# Designing a minibinder against a cyclic nucleotide-binding domain-containing protein

The target is a cyclic nucleotide-binding domain-containing protein from Alphaproteobacteria.

Target sequence: MSISVLARQLMSQEIFRGLSPLQLTEIVRQSERIVYGPGETIVEAGAAGDAAVLIVAGDAVRFLDDEPAAGLNAQAIGTGSLLSELAMLVEHEHGATVVAHTTVRALRITRAGLHAQMLDDPDLAGHFVDRITERLNRVADELRRIDHALLVTEGVPAPA

Starting binder: MKEFLEIYLEKSEDGSSEGPVLRIRTNSEKVKRTIVDKMSQYNVKITVKKVNGIYEIYIRPLR

Structure prediction before any mutation:
Amino acid sequence: MSISVLARQLMSQEIFRGLSPLQLTEIVRQSERIVYGPGETIVEAGAAGDAAVLIVAGDAVRFLDDEPAAGLNAQAIGTGSLLSELAMLVEHEHGATVVAHTTVRALRITRAGLHAQMLDDPDLAGHFVDRITERLNRVADELRRIDHALLVTEGVPAPA
Amino acid sequence: MKEFLEIYLEKSEDGSSEGPVLRIRTNSEKVKRTIVDKMSQYNVKITVKKVNGIYEIYIRPLR
Repeated sequence: MSISVLARQLMSQEIFRGLSPLQLTEIVRQSERIVYGPGETIVEAGAAGDAAVLIVAGDAVRFLDDEPAAGLNAQAIGTGSLLSELAMLVEHEHGATVVAHTTVRALRITRAGLHAQMLDDPDLAGHFVDRITERLNRVADELRRIDHALLVTEGVPAPA
Repeated sequence: MKEFLEIYLEKSEDGSSEGPVLRIRTNSEKVKRTIVDKMSQYNVKITVKKVNGIYEIYIRPLR
């Protein structure tokens, strides 16, 4: 698969939106190409991640272990999925295990490679810091709303 | 002398249990300036320290 096709797949991801074609091409050039056979683990829950993984071709399965009552149903993961996107930017543990179902061709966007590119291109650094910060603000706002709703629903006064 | 960049996502550890904190360490003045300039446009708390030629940038959700 050509670099331009891979760069277009990256551009479809929210975290990469707004980057120039040159920036996206360079991310692809610095990334690792890897092939997983059926049954191989692509990301393991609880393990320290060092890269995001773009599924270029093939099918994988994400195992959700959020709730025991949710059962063991697996979520299908296909071409164009970007796994563990935070791990390419910050030290982050994977939240779920993903296993190749078929032969999977993937692009590994390593944190070390991306940080080196950000040093050479400070605007890229600004872009990703902005994207991380937006996500942090959304998470913080959602937690505040949930805490308030729970206290109001149970009749407990909201703290000040 | 080599330039470096480290980005950490940290839980608030000063006993406040506030939201997550983005901690950025770099000796690159260009990267530091670009990050600070870009993030100054948002409603976030930005703290910058410089120790032994290393910038430490903390970005916190607005409270």

Every structure and binding verdict here is a prediction from a modelled interface, not a measurement.

## Pro20Tyr

What happens when the binder's loop residue Pro20 becomes tyrosine? The modelled interface holds about level, and the starting design remains the incumbent. Both rings rest against target Leu136, so the larger one seems to add nothing useful.

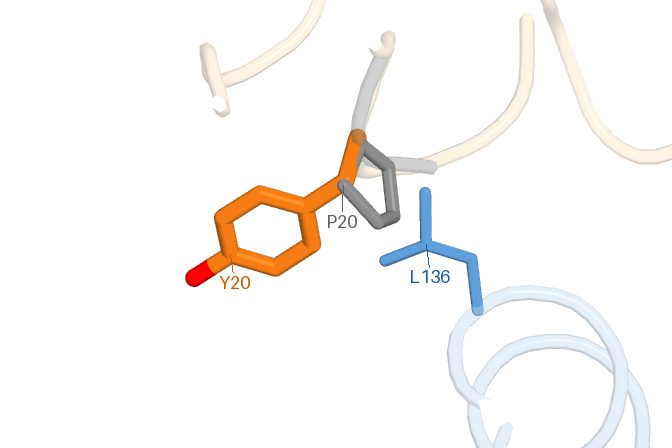
Pro20Tyr beside target Leu136, with the old side chain gray, the new one orange and target residues blue. Only one of the repeated predictions is pictured each time, with dashes for its possible hydrogen bonds; only those that persist from model to model count as bonds in the text.

## Met39Phe

How does phenylalanine fare in place of Met39, in the binder's first helix? The modelled interface deteriorates sharply. Both residues touch target Val129, Asp130 and Thr133, so the contacts do not explain the loss. A rigid ring may fit this partly polar patch less well than a flexible chain.

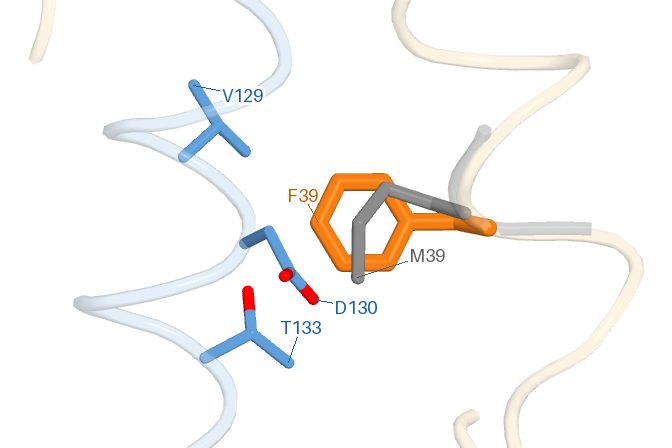
Met39Phe with target Val129, Asp130 and Thr133.

## Ile24Ala

What follows from trimming Ile24, on the binder's second strand, to alanine? The candidate is far less likely to bind, by the model. Isoleucine lies against target Val129, whereas the alanine variant cannot be placed reliably. Its small methyl group probably leaves a hydrophobic gap.

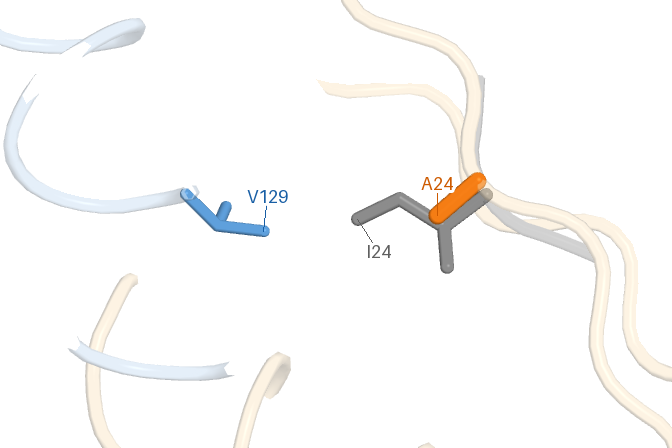
Ile24Ala with target Val129.

## Val31Trp

What does tryptophan do in place of the binder's helical Val31? The modelled interface deteriorates greatly. Valine nestles against target Leu119 and Pro122, and with tryptophan no dependable arrangement emerges. The indole may be too large for the space.

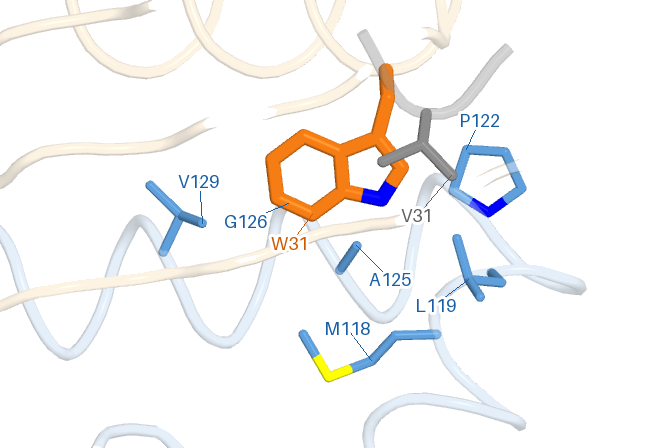
Val31Trp amid target residues including Leu119, Pro122 and Ala125.

## Leu22Phe

What if Leu22, on the binder's second strand, becomes phenylalanine? By the model, binding becomes much less likely. Leucine meets target Val129 and Ile132, while the mutant's position on the target is uncertain. Both side chains are hydrophobic, which suggests that shape matters here.

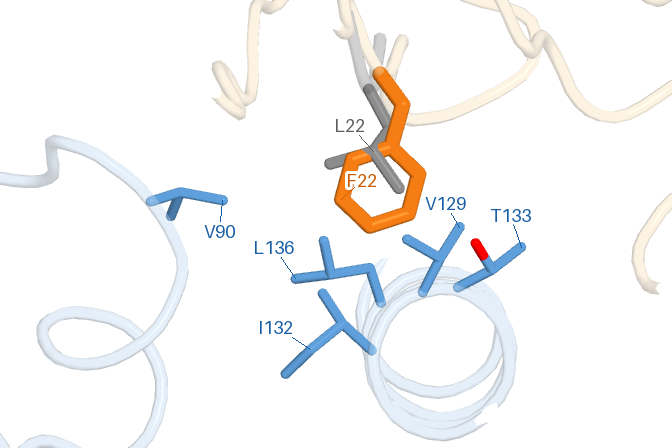
Leu22Phe amid target residues including Val129, Ile132 and Leu136.

## Leu9Asn

How does asparagine compare with Leu9 on the binder's first strand? The modelled interface deteriorates. Leucine covers target Leu136, but the polar amide finds no lasting partner, probably because that surface is nonpolar. The binder's N-terminus also rearranges: Leu5 loses its backbone hydrogen bond to target His115, and Phe4 settles against target His115, Met118 and Leu119.

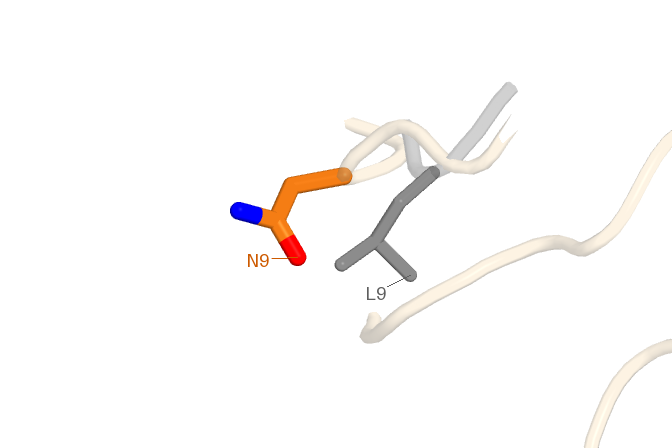
Leu9Asn, with the old binder overlaid on the new pose.

## Ile24Leu

What comes of exchanging binder Ile24 for its isomer, leucine? This candidate is less likely to bind, by the model, so the starting design stays. Contact with target Val129 dwindles to a graze. Together with the larger loss from alanine, this suggests that both bulk and branching count.

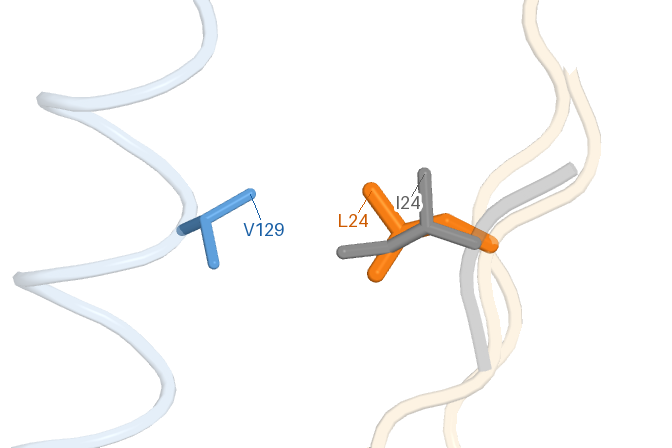
Ile24Leu with target Val129.

## Ile7Met

What happens when Ile7, on the binder's first strand, becomes methionine? The modelled interface improves, and the candidate becomes the incumbent. Methionine keeps isoleucine's contacts with target Val90 and His115, and binder Leu5 now also leans on His115. The unbranched chain may let the strand settle more snugly.

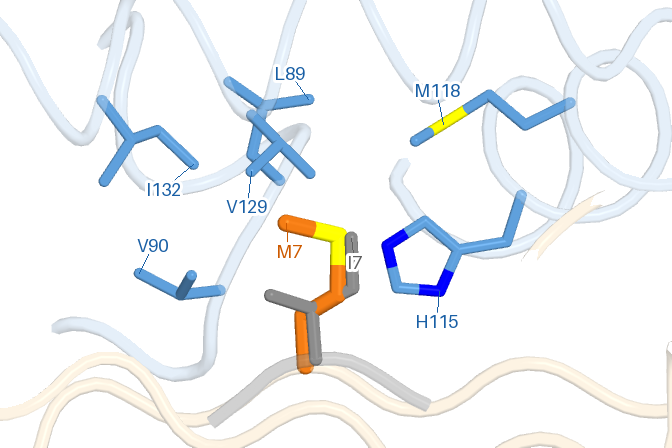
Ile7Met amid target residues including Val90 and His115.

## Phe4Asp

What is the effect of aspartate in place of the binder's loop residue Phe4? The modelled interface is essentially unchanged, and the mutation is not kept. Either residue only brushes target Leu119, so this position appears peripheral enough to tolerate a charge.

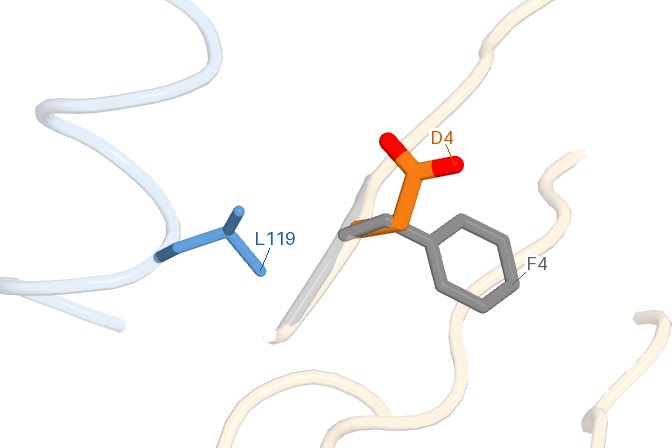
Phe4Asp with target Leu119.

## Met39Gln

How does glutamine fare in place of binder Met39? The candidate is more likely to bind, by the model, and Ile7Met + Met39Gln becomes the incumbent. Glutamine preserves the packing against target Val129 and Thr133 and adds hydrogen bonds to Asp130 and Thr133. A flexible chain with a polar tip seems to suit this mixed surface.

Other changes may contribute: binder Lys38 gains a salt bridge with target Asp130, and binder Leu62 a backbone hydrogen bond to target Arg144. Binder Glu18, however, approaches the similarly charged target Asp147.

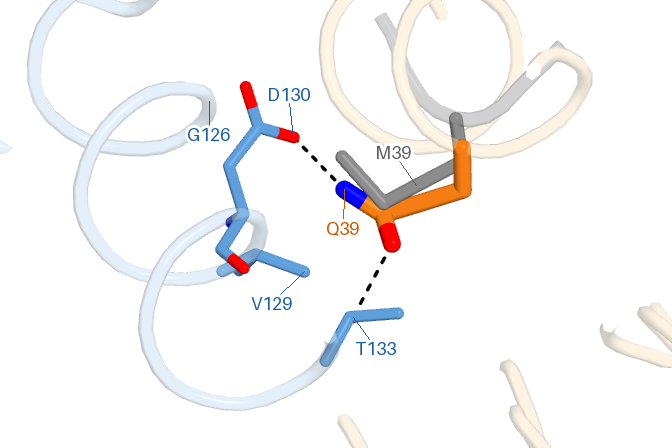
Met39Gln with target Gly126, Val129, Asp130 and Thr133.

## Tyr8Phe

What follows when Tyr8, on the binder's first strand, loses its hydroxyl to become phenylalanine? The modelled interface deteriorates, and tyrosine stays. Tyrosine lies against target Glu91, whereas phenylalanine holds no consistent contact, so the hydroxyl may suit that acidic neighbour. As with Leu9Asn, binder Phe4 moves onto the target and binder Leu5 loses its backbone hydrogen bond to target His115.

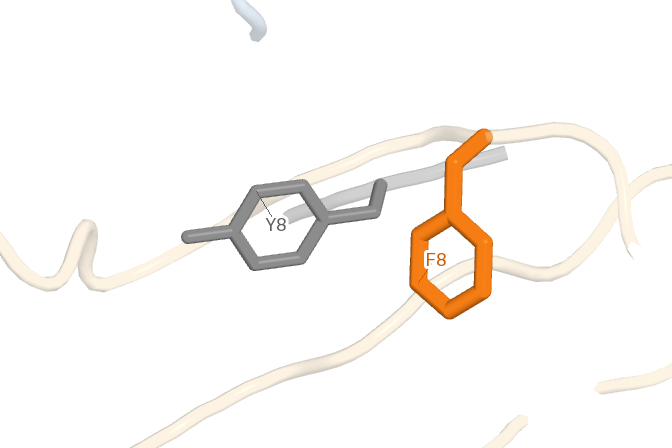
Tyr8Phe, with the old binder overlaid on the new pose.

## Leu5Phe

What does phenylalanine do in place of Leu5 on the same strand? By the model, binding is about as likely as before, and the incumbent stands. The ring retains contact with target His115, Met118 and Leu119, though the backbone hydrogen bond to His115 disappears. Binder Met7 leaves target His115 and picks up Leu89 and Ile132, perhaps offsetting the loss.

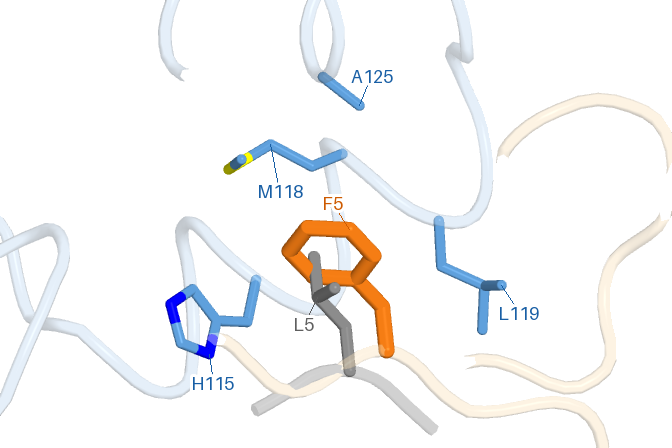
Leu5Phe with target His115, Met118, Leu119 and Ala125.

## Leu5Ile

What if binder Leu5 becomes isoleucine? The modelled interface again holds level, so leucine is retained. Isoleucine keeps the backbone hydrogen bond and the packing against target His115 and Leu119 but loses Met118. The position seems to accept several large hydrophobic shapes.

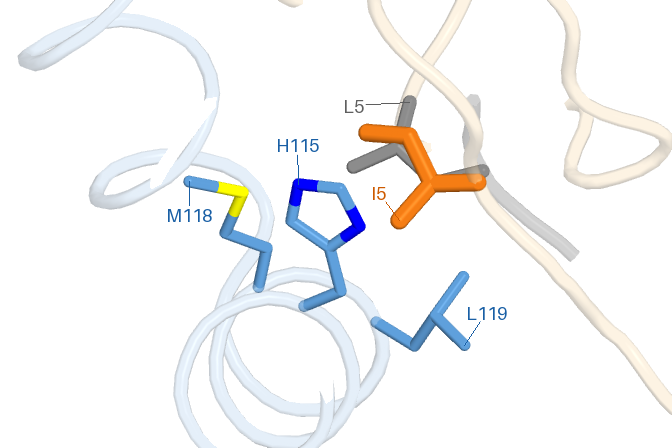
Leu5Ile with target His115, Met118 and Leu119.

## Tyr42Asn

How does asparagine compare with the binder's loop residue Tyr42? The candidate is about as likely to bind, by the model, and is not adopted. Tyrosine spans target Asp130, Thr133 and Glu134, hydrogen bonding to the last, while asparagine only hydrogen bonds to Asp130. Binder Val44 takes over from Gln39 in packing against target Thr133, and binder Leu62 loses its bond to target Arg144. These exchanges appear to balance.

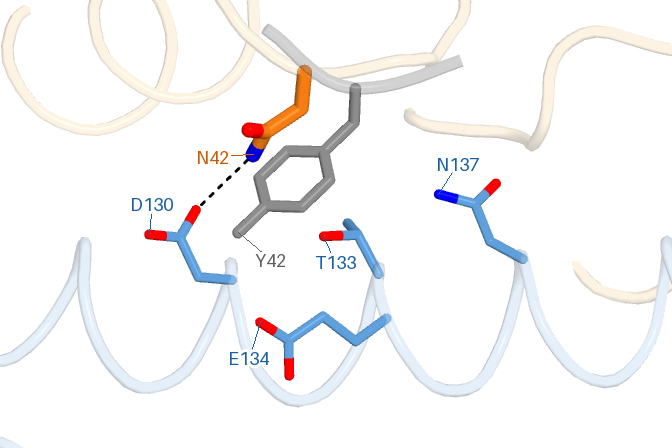
Tyr42Asn with target Asp130, Thr133, Glu134 and Asn137.

## Lys38Arg

What comes of replacing the binder's helical Lys38 with arginine? The modelled interface improves, and the mutation joins the incumbent. Both residues touch target Gly126 and form a salt bridge with Asp130, and only lysine also packs against Asp130, so the contacts do not explain the gain. Arginine's broad guanidinium group may pair better with the carboxylate.

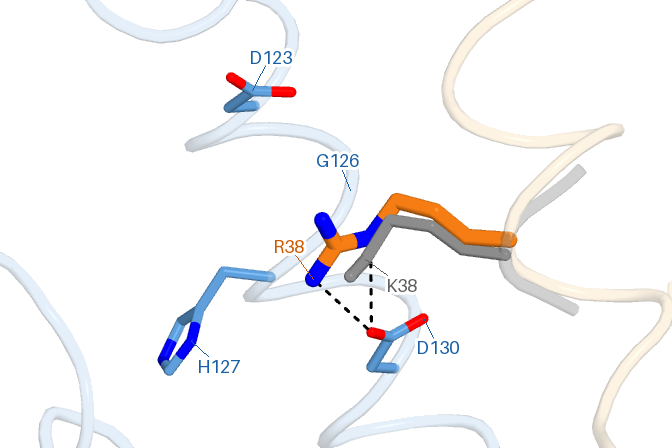
Lys38Arg with target Asp123, Gly126, His127 and Asp130.

## Arg38Glu

What happens when binder Arg38 becomes glutamate? Binding is less likely, by the model, and arginine stays. The salt bridge with target Asp130 and the contact with Gly126 vanish, and binder Ile24 and Gln39 come away from target Val129. Repulsion from Asp130 plausibly loosens this region.

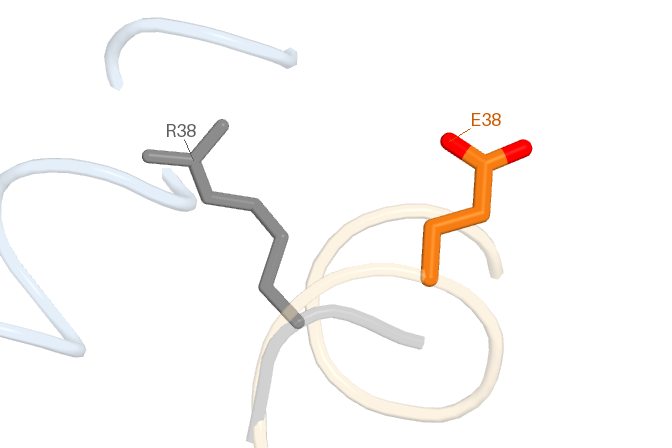
Arg38Glu, with the old binder overlaid on the new pose.

## Ile7Met + Met39Gln + Lys38Arg

The best design carries these three mutations. By the model, it is far more likely to bind than the starting binder, and its interface is predicted with confidence.

Final binder: MKEFLEMYLEKSEDGSSEGPVLRIRTNSEKVKRTIVDRQSQYNVKITVKKVNGIYEIYIRPLR

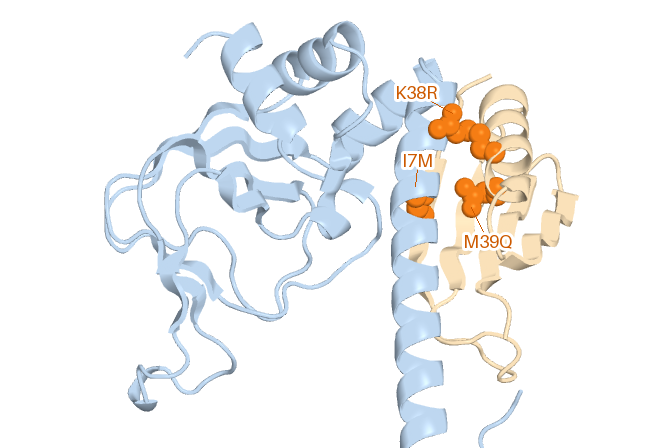
The final complex, with the target pale blue, the binder pale orange and the Ile7Met + Met39Gln + Lys38Arg side chains as orange spheres.

What does this target want from a binder? The predictions favor closely fitted aliphatic side chains across its hydrophobic face. Binder Met7 meets target Val90 and His115, with a backbone hydrogen bond to Glu91, and binder Leu9 covers target Val90 and Leu136. Binder Leu22 and Ile24 rest on target Ile132 and Val129, respectively, and binder Val31 fits against target Leu119 and Pro122.

Around target Asp130 and Thr133, the predictions favor arginine at binder position 38 and glutamine at 39, and beside target Glu91 they prefer tyrosine at binder position 8. Binder positions 4, 5, 20 and 42 tolerate the replacements tried, although only hydrophobic ones are tested at 5.

The binder changes to avoid, by the model, are aromatic bulk at 22, 31 or 39, a smaller or differently branched residue at 24, a polar amide at 9, loss of the hydroxyl at 8, and negative charge at 38.